The binder covers a patch of peptidyl-prolyl cis-trans isomerase C, from Gammaproteobacteria, where hydrophobic side chains from strands, helices and loops lie beside a histidine-bearing loop and a few acidic residues. It is an antibody Fv, numbered sequentially along each chain and not by an antibody convention.

Target sequence: MEIRHILLHTPLLVEPIIKNLEEGADFAQLAQEHSACPSAKDGGKLGNMSEQDFPAEIKEALESAPLGTVVGPIETHHGIHILRKDNRS

Starting design: VH: EVQLVQSGAEVKKPGESLKISCKGSGYTFTSYYVGWVRQMPGKGLEWMGDIYSLFGLIYYSEKFKVQVTISADKSISTAYLQWSSLKASDTAMYYCARGKPFGPPVVDYWGQGTLVTVSS VL: DIVMTQTPLSLSVTPGQPASISCRSSQSLVNLKGKTILHWYLQKPGQSPQLLIYEVSNRFEGVPDRFSGSGSGTDFTLKISRVEAEDVGVYYCMQNHRSPITFGQGTKVEIK

Predicted starting complex, target first:
Amino acid sequence: MEIRHILLHTPLLVEPIIKNLEEGADFAQLAQEHSACPSAKDGGKLGNMSEQDFPAEIKEALESAPLGTVVGPIETHHGIHILRKDNRS
Amino acid sequence: EVQLVQSGAEVKKPGESLKISCKGSGYTFTSYYVGWVRQMPGKGLEWMGDIYSLFGLIYYSEKFKVQVTISADKSISTAYLQWSSLKASDTAMYYCARGKPFGPPVVDYWGQGTLVTVSS
Amino acid sequence: DIVMTQTPLSLSVTPGQPASISCRSSQSLVNLKGKTILHWYLQKPGQSPQLLIYEVSNRFEGVPDRFSGSGSGTDFTLKISRVEAEDVGVYYCMQNHRSPITFGQGTKVEIK
């Protein structure tokens, strides 16, 4: 199972990006264009990670979410995190 | 049960390299960030930077950005603070601390400290 | 950077008397969920810092109820209702809202 991630440094982008994702926008492209995380160059792929590596609240949301469902926004001192569980194509 | 155990005290000369460690146990290492805090003799606490290994995120306070390297090895639940060339002004106590990134976001557990002494 | 300013920097307190420490931030510490990410730490002599109060007013587990926190926006207060000998040390406020994480200068509390 693939998990993708976007880190935003401004709250102003949160609602537009989530809306675009809900309307079917390409997560990988949005990550490349907007994410401040090193994974941005890989379309937000987190590599060989499992749901077990996440904090309990995110883990539960990822386990229960349908594929393609946005998890977040989640705020930390690094910025605002948006996650999605994707089908591996 | 949650523990952060730091490597032992160091006595070094100016120009030498150093890498100190902070091993976390009793929790899922990737679920928390690890921060490094400097305390110069008789001074307050300064956040140097942190690493959130889940996302590969490393942050440096501007003051320390070119002075140190922060890294981690997830496979052994260990964070590192590293200097390529120590200065006498690096003499300080260095703490690692674990931070919960949300729900609630808080730094809750600290290592015992590593005293670094740099003198000719 | 968010600057944290503590006052006073030093307190000398008669045992059993109250103590009050102020902390002011240069910016709001309120996050998107409406929580204020301001914490208080105590560093006892020769020890690592320890968490006392998180998110303004919540006592961490094991912290005596003589410690209380209050405030909003940019102005925060830590109160000790009756200072005991074991409360000696340096108290720090800390913001955990934005990188870089920053501390106040510290307030040294001593018994006179």
């Amino acid at each position: 199972m693939e998990i993708r991630h976007i880190l935003l440094h401004t709250p102003l982008l949160v609602e537009p990006i989530i809306k675009n994702l809900e309307e079917g926008a390409d997560f990988a492209q949005l990550a490349q264009e907007h994410s401040a995380c090193p994974s941005a160059k890989d379309g937000g792929k987190l590599g060989n990670m499992s749901e077990q590596d996440f904090p309990a609240e995110i883990k539960e949301a990822l386990e229960s979410a349908p594929l393609g469902t946005v998890v977040g926004p989640i705020e930390t001192h690094h910025g605002i995190h948006i996650l999605r569980k994707d089908n591996r194509s | 049960e949650v523990q952060l155990v730091q490597s032992g005290a160091e006595v070094k000369k100016p120009g030498e390299s150093l890498k100190i460690s902070c091993k976390g146990s009793g929790y899922t290492f990737t679920s928390y960030y690890v921060g490094w805090v400097r305390q110069m003799p008789g001074k307050g606490l300064e956040w140097m930077g942190d690493i959130y290994s889940l996302f590969g995120l490393i942050y440096y306070s501007e003051k320390f950005k070119v002075q140190v390297t922060i890294s981690a090895d997830k496979s052994i639940s260990t964070a590192y603070l590293q200097w390529s060339s120590l200065k006498a002004s690096d003499t300080a106590m260095y703490y690692c601390a674990r931070g919960k990134p949300f729900g609630p976001p808080v730094v809750d557990y600290w290592g015992q400290g590593t005293l670094v002494t740099v003198s000719s | 950077d968010i600057v944290m300013t503590q006052t006073p920097l030093s307190l000398s307190v008669t045992p059993g008397q109250p103590a009050s420490i102020s902390c002011r931030s240069s910016q709001s510490l309120v996050n998107l969920k409406g929580k204020t990410i301001l914490h208080w730490y105590l560093q006892k002599p020769g020890q690592s810092p320890q968490l006392l109060i998180y998110e303004v007013s919540n006592r961490f587990e094991g912290v005596p109820d003589r410690f209380s926190g209050s405030g909003s926006g940019t102005d925060f207060t830590l109160k000790i209702s009756r200072v005991e000998a074991e409360d000696v040390g340096v108290y720090y406020c800390m913001q955990n809202h934005r990188s870089p994480i920053t501390f106040g200068q510290g307030t040294k509390v001593e018994i006179k």

All structures here, and all verdicts on whether a mutation helps, harms or preserves binding, are computed rather than measured. Each candidate is made from the parent, the best design so far, and compared with it.

At the start, heavy-chain L54 and F55 in CDR-H2 settle around target F54, while heavy-chain F102 in CDR-H3 lies against target I58 and its neighbours. Heavy-chain D50 hydrogen-bonds to target H77 and H78, and the light chain meets target E75, H77 and I80.

## Heavy-chain 30 and 54

What does heavy-chain T30Y/L54R do? Predicted affinity decreases sharply. In the parent, the threonine hydrogen-bonds to the backbone of target D53, and the leucine rests on target M49, D53 and F54. The candidate cannot be placed reliably. A charge may be unwelcome on this largely nonpolar patch, though the bulky tyrosine could also be responsible.

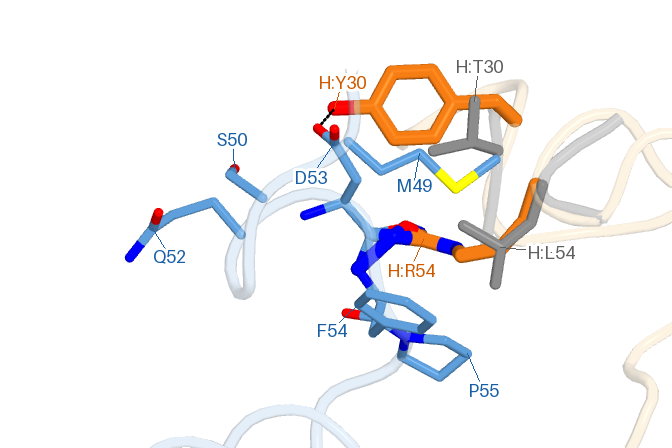
Heavy-chain L54R/T30Y, with old side chains in gray, new ones in orange, and target residues including M49, D53 and F54 in blue. Throughout, dashed lines are the polar contacts of just the one model drawn; only those that persist from model to model count as bonds in the text.

## Heavy-chain 55, light-chain 97

How does heavy-chain F55L fare with light-chain H97T? Predicted binding is essentially unchanged, and the parent stays. Leucine keeps target H5 and L46, gives up F54, H81 and L83, and picks up M49. The light-chain position remains marginal. A smaller hydrophobe seems tolerable, perhaps helped by new contacts from heavy-chain Y33 and F102.

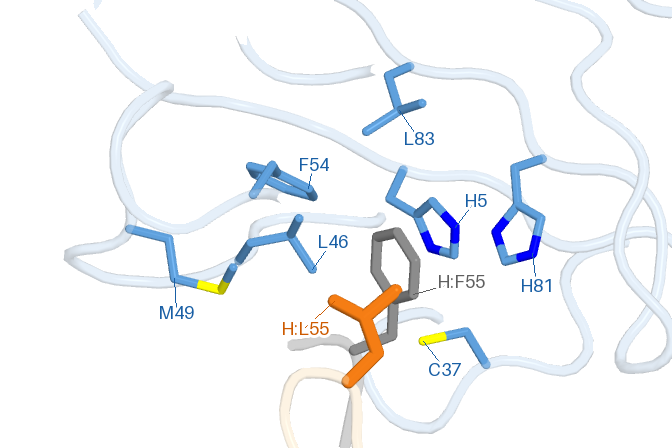
Heavy-chain F55L among target H5, L46, M49, F54, H81 and L83.

## Heavy-chain 102, light-chain 97

What follows from heavy-chain F102L with light-chain H97V? The modelled interface improves, and this candidate becomes the parent. Leucine retains target P55, E57 and I58 but lets go of I74, while the valine only grazes target H77. A compact hydrophobe may fit more comfortably, but the contacts do not explain the gain or assign it to either mutation.

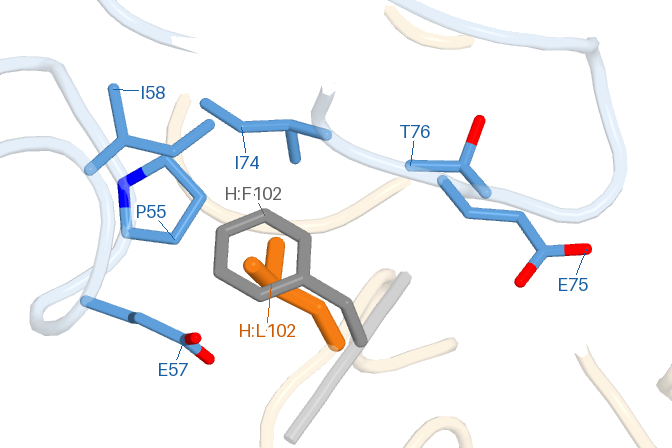
Heavy-chain F102L beside target P55, E57, I58 and I74.

## Heavy-chain 101, light-chain 99

What if heavy-chain P101M accompanies light-chain S99T? Predicted binding is reduced. Methionine keeps target T76 and trades P55 for H78. The serine's hydrogen bonds to the backbone of target H77 give way to simple packing, and light-chain K33 loses a salt bridge to target E57. Lost polar bonds and the loss of proline's rigidity are both plausible causes.

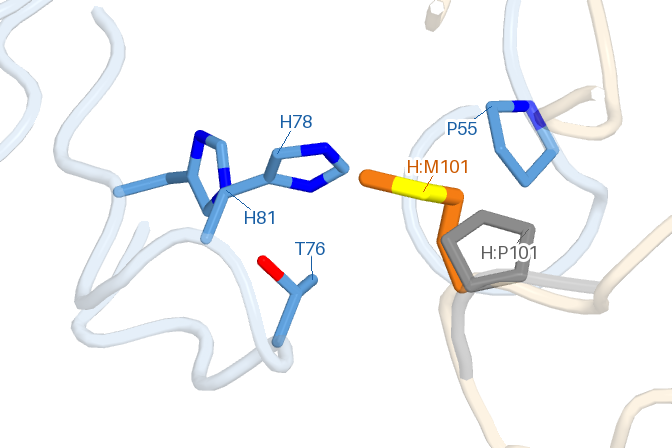
Heavy-chain P101M near target P55, T76 and H78.

## Heavy-chain 30 and 102

Where does heavy-chain T30S/L102K lead? To a large decrease in predicted affinity, with no dependable binding geometry. Serine could in principle keep the threonine's bond to target D53, so suspicion falls on lysine. Although target E57 offers an opposite charge, the leucine also covers nonpolar P55 and I58.

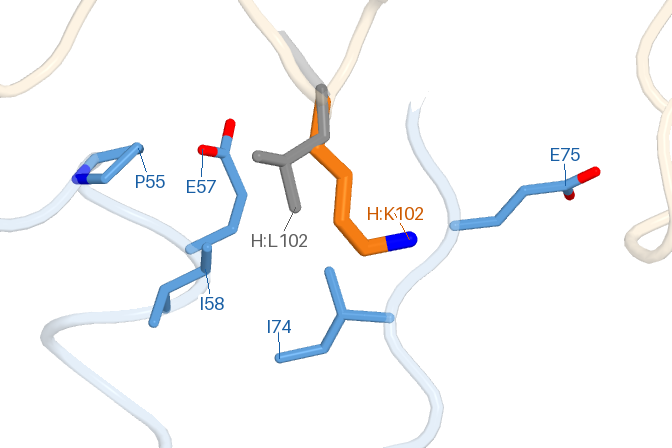
Heavy-chain L102K beside target P55, E57 and I58.

## Heavy-chain 31 and 57

How does the target receive heavy-chain S31N/L57S? Predicted affinity increases, and both mutations are carried forward. Asparagine stays on target P55 but lacks the old bonds to the backbone of D53 and F54. The new serine gives up leucine's packing on target L7 and C37 and hydrogen-bonds to H78. Pairing a hydroxyl with histidine may outweigh those losses, though neither mutation is tested alone.

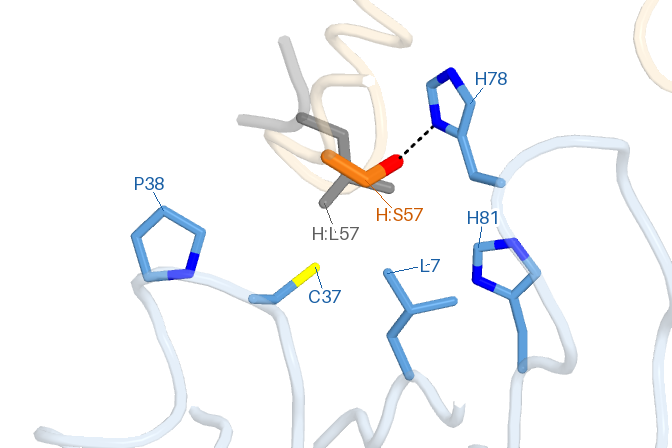
Heavy-chain L57S near target L7, C37 and H78.

## Heavy-chain 33 and 58, light-chain 32 and 33

What comes of heavy-chain Y33F/I58D plus light-chain L32Y/K33Q? Predicted binding is improved, making this the new parent. Where the leucine touches only target E75, light-chain Y32 also reaches target I80 and bonds to E75 through its own backbone. Heavy-chain F33 stays on target H77, while heavy-chain D58 and light-chain Q33 remain peripheral.

Elsewhere, heavy-chain Y59 gains target H9, and light-chain S99 regains its backbone-to-backbone bond with target H77. The broad tyrosine ring may seat the light chain better, but credit belongs to the whole set.

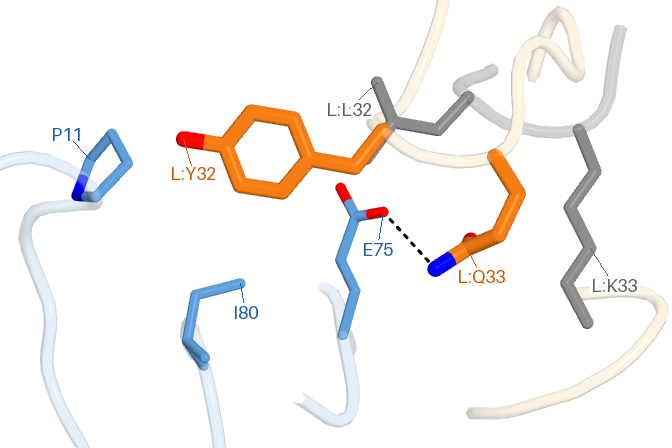
Light-chain L32Y/K33Q by target P11, E75 and I80.

## Light-chain 31 and 96

What is the effect of light-chain N31V/N96G? The modelled interface deteriorates markedly. The asparagines merely brush target E75 and H77, respectively, and their replacements make no lasting contact. Heavy-chain contacts with target H9, I74 and T76 also disappear. So large an effect suggests that one or both asparagines support loop shape.

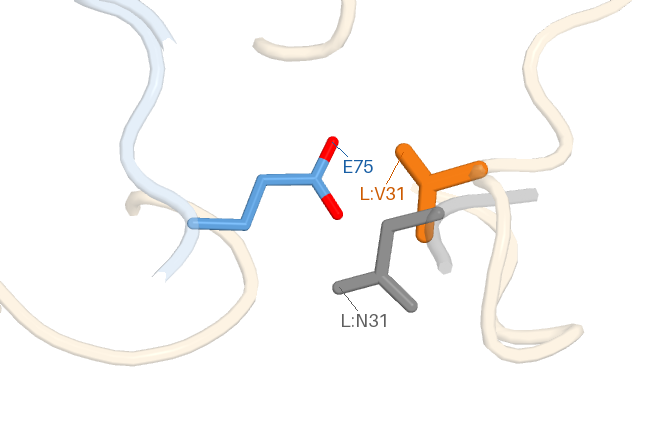
Light-chain N31V near target E75.

## Heavy-chain 103, light-chain 96

How does heavy-chain G103F combine with light-chain N96K? Predicted affinity decreases. Both positions gain contact: phenylalanine lies on target E57, and lysine hydrogen-bonds to target H77. However, heavy-chain P101 and L102 lose target T76, and L102 loses E57 too. The added bulk may displace CDR-H3.

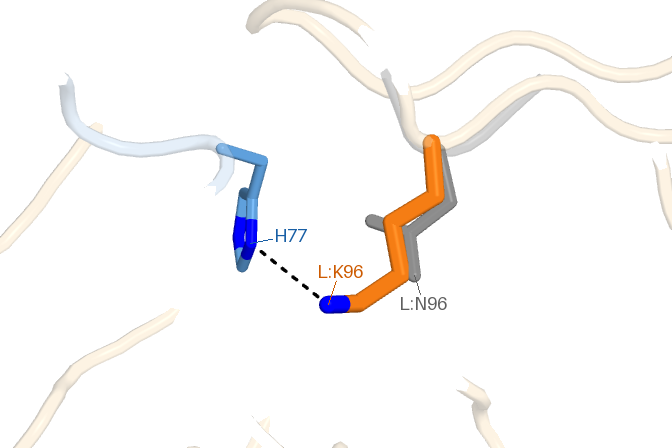
Light-chain N96K beside target H77.

## Heavy-chain 101, light-chain 96

And heavy-chain P101A with light-chain N96K? Here predicted binding is reduced. Alanine still meets target T76 and lysine leans on H77, but light-chain S99 loses its backbone-to-backbone bond to that histidine. Heavy-chain Y59 also leaves target H9. Either a looser CDR-H3 or the long lysine could disturb the fit.

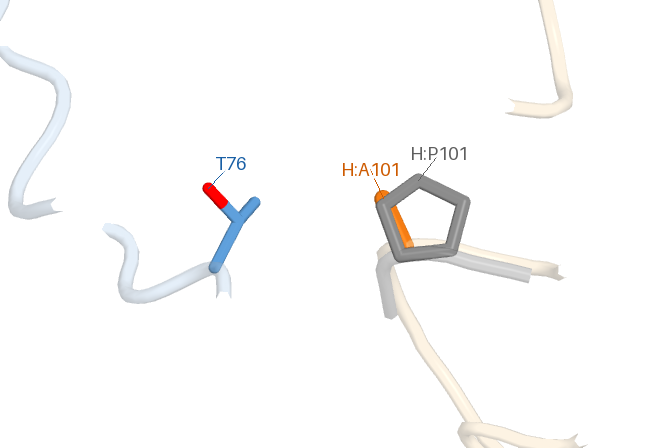
Heavy-chain P101A beside target T76.

## Heavy-chain 31, 33, 57 and 58

What happens when heavy-chain N31S/F33Y/S57L/D58I restores the starting residues at these positions? Predicted affinity decreases steeply. Serine again bonds to the backbone of target D53 and F54, and leucine recovers target L7 and C37. Yet the hydrogen bond from heavy-chain 57 to target H78 goes, as does the packing of heavy-chain D50 on target H77 and H78. The fit around these histidines may matter more than the recovered contacts.

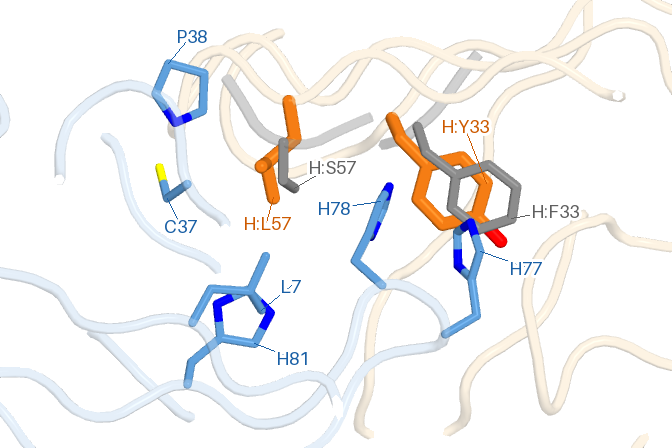
Heavy-chain S57L/F33Y around target L7, C37, H77 and H78.

## Heavy-chain 101 and light-chain 96, another pairing

How does heavy-chain P101M do alongside light-chain N96K? The modelled interface deteriorates. Methionine extends beyond target T76 to H77 and H78, and lysine touches H77, but light-chain S99 again loses its backbone-to-backbone bond. Every candidate that replaces this proline or introduces this lysine falls behind, although neither change appears alone.

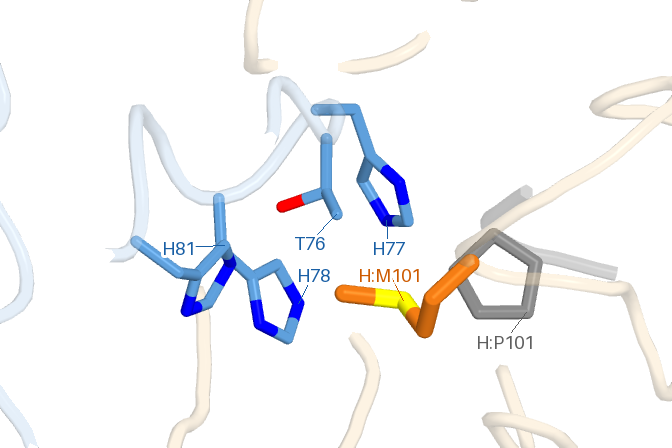
Heavy-chain P101M near target T76, H77 and H78.

## Heavy-chain 55, 59 and 100, light-chain 31

What results from heavy-chain F55Y/Y59F/K100T with light-chain N31G? Predicted binding is greatly reduced, and no trustworthy complex emerges. In the parent, heavy-chain F55 nestles among target H5, L46, F54, I58, H81 and L83, and heavy-chain Y59 meets target H9 and H78. Burying a hydroxyl in the phenylalanine's pocket could be costly, as could losing the light-chain asparagine.

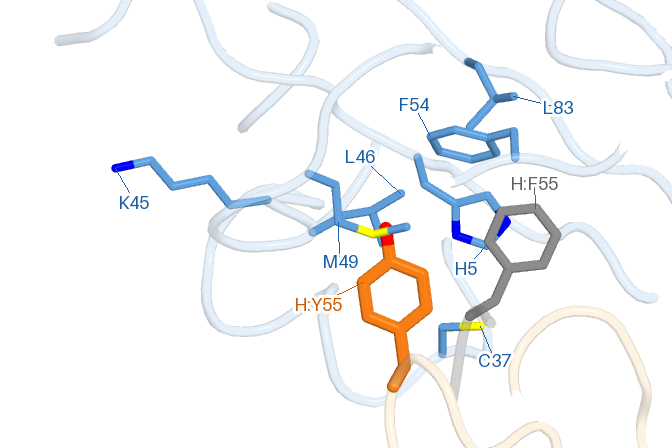
Heavy-chain F55Y, laid onto the parent's pose, among target H5, L46, F54 and L83.

## Heavy-chain 52, light-chain 99

What about heavy-chain Y52R with light-chain S99R? Predicted affinity decreases substantially, leaving the binder's position uncertain. The parent's tyrosine only skims target P55 and H78, whereas its serine bonds to the backbone of target H77. Long, cationic arginines probably crowd the histidine loop.

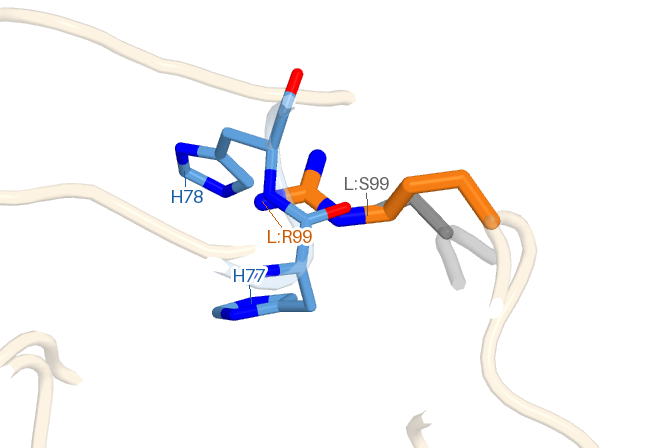
Light-chain S99R, superimposed on the parent's pose, beside target H77 and H78.

## Heavy-chain 33 and 100

Which way does heavy-chain F33R/K100R move the design? The modelled interface deteriorates severely, with no reliable arrangement to inspect. In the parent, the phenylalanine rests on target H77 and the lysine scarcely reaches target E57. Since K100R preserves charge, losing the aromatic ring seems the likelier cause.

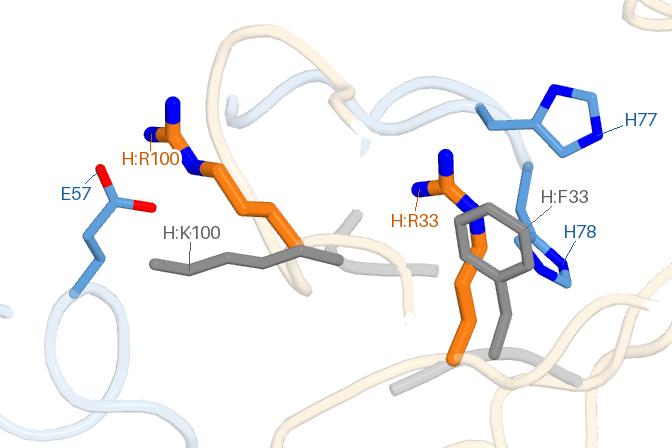
Heavy-chain F33R/K100R near target E57, H77 and H78.

## Heavy-chain 33 and 54

How does heavy-chain F33L/L54I compare with the parent? Predicted binding is reduced. The new leucine hardly reaches target H77, where phenylalanine sits snugly. Isoleucine keeps target F54 and exchanges P55 for M49 and D53, while heavy-chain D50 loses packing on target H78. This again suggests that the histidine prefers a flat ring, though isoleucine's branching may contribute.

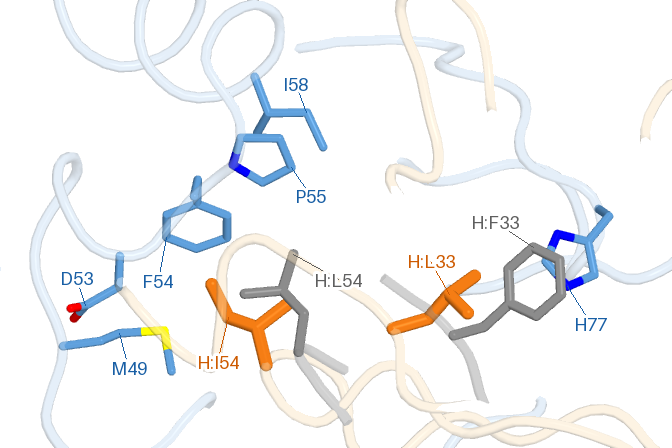
Heavy-chain L54I/F33L with target M49, D53, F54, P55 and H77.

## Heavy-chain 31 and 50

What does heavy-chain N31I/D50N bring? A large decrease in predicted affinity, and no convincing placement. The parent's asparagine touches target P55, and its aspartate hydrogen-bonds to target H77 and H78. A neutral amide may partner the histidines less well than a carboxylate, but the isoleucine cannot be ruled out.

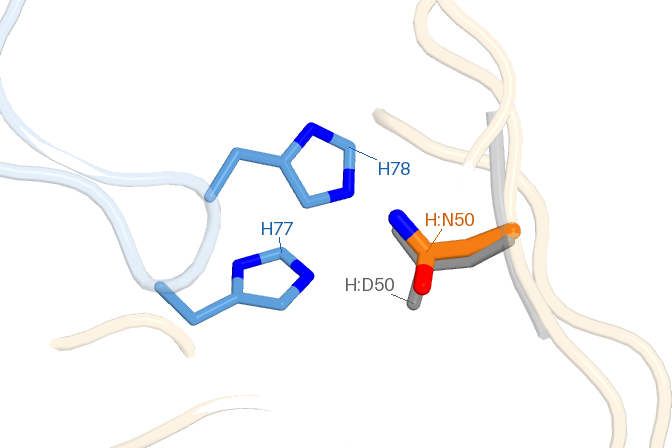
Heavy-chain D50N, overlaid on the parent's pose, by target H77 and H78.

## Heavy-chain 55 and 58, light-chain 97 and 99

How does heavy-chain F55M/D58G fare with light-chain V97I/S99V? Predicted binding is strongly reduced, and the candidate finds no clear position. It removes both the ring that fills the pocket by target F54 and the serine that bonds to target H77. These seem likelier causes than the other mutations, whose positions lie at the fringe of the interface.

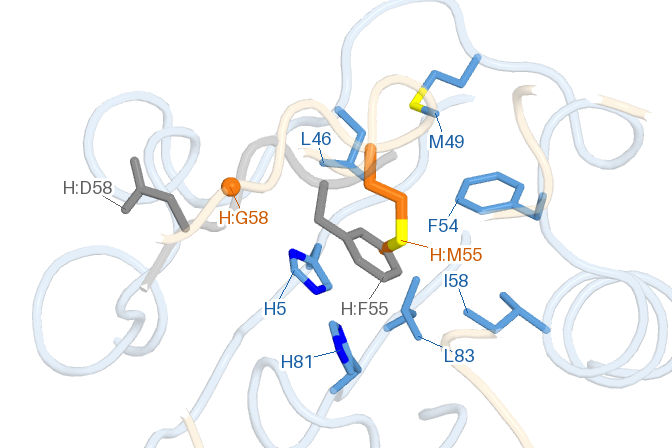
Heavy-chain F55M/D58G with target H5, L46, F54, I58, H81 and L83.

## What the predictions favor

The best design carries heavy-chain S31N/Y33F/L57S/I58D/F102L and light-chain L32Y/K33Q/H97V. Its predicted binding is far better than that of the starting design, and its interface is modelled with moderate confidence.

Final design: VH: EVQLVQSGAEVKKPGESLKISCKGSGYTFTNYFVGWVRQMPGKGLEWMGDIYSLFGSDYYSEKFKVQVTISADKSISTAYLQWSSLKASDTAMYYCARGKPLGPPVVDYWGQGTLVTVSS VL: DIVMTQTPLSLSVTPGQPASISCRSSQSLVNYQGKTILHWYLQKPGQSPQLLIYEVSNRFEGVPDRFSGSGSGTDFTLKISRVEAEDVGVYYCMQNVRSPITFGQGTKVEIK

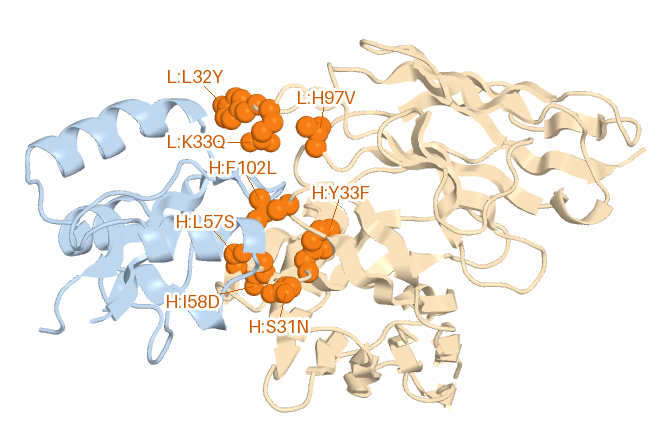
The final complex, with the target pale blue, the binder pale orange, and side chains that differ from the start as orange spheres.

Around target H77 and H78, the predictions favor a carboxylate at heavy-chain 50, aromatic rings at heavy-chain 33 and 59, and small serines at heavy-chain 57 and light-chain 99. On the nonpolar surface around target F54 and I58, they favor hydrophobes: leucine at heavy-chain 54 and 102, and phenylalanine, or possibly leucine, at heavy-chain 55. Heavy-chain P101 on target T76 and light-chain Y32 on target E75 and I80 complete the preferred arrangement.

Because the mutations come in groups, these individual preferences are inferences. The predictions disfavor arginine or lysine on the nonpolar patch or against the histidine loop, replacement of light-chain N31 and N96 despite their slight contact, and extra packing gained at the expense of hydrogen bonds to target H77 and H78.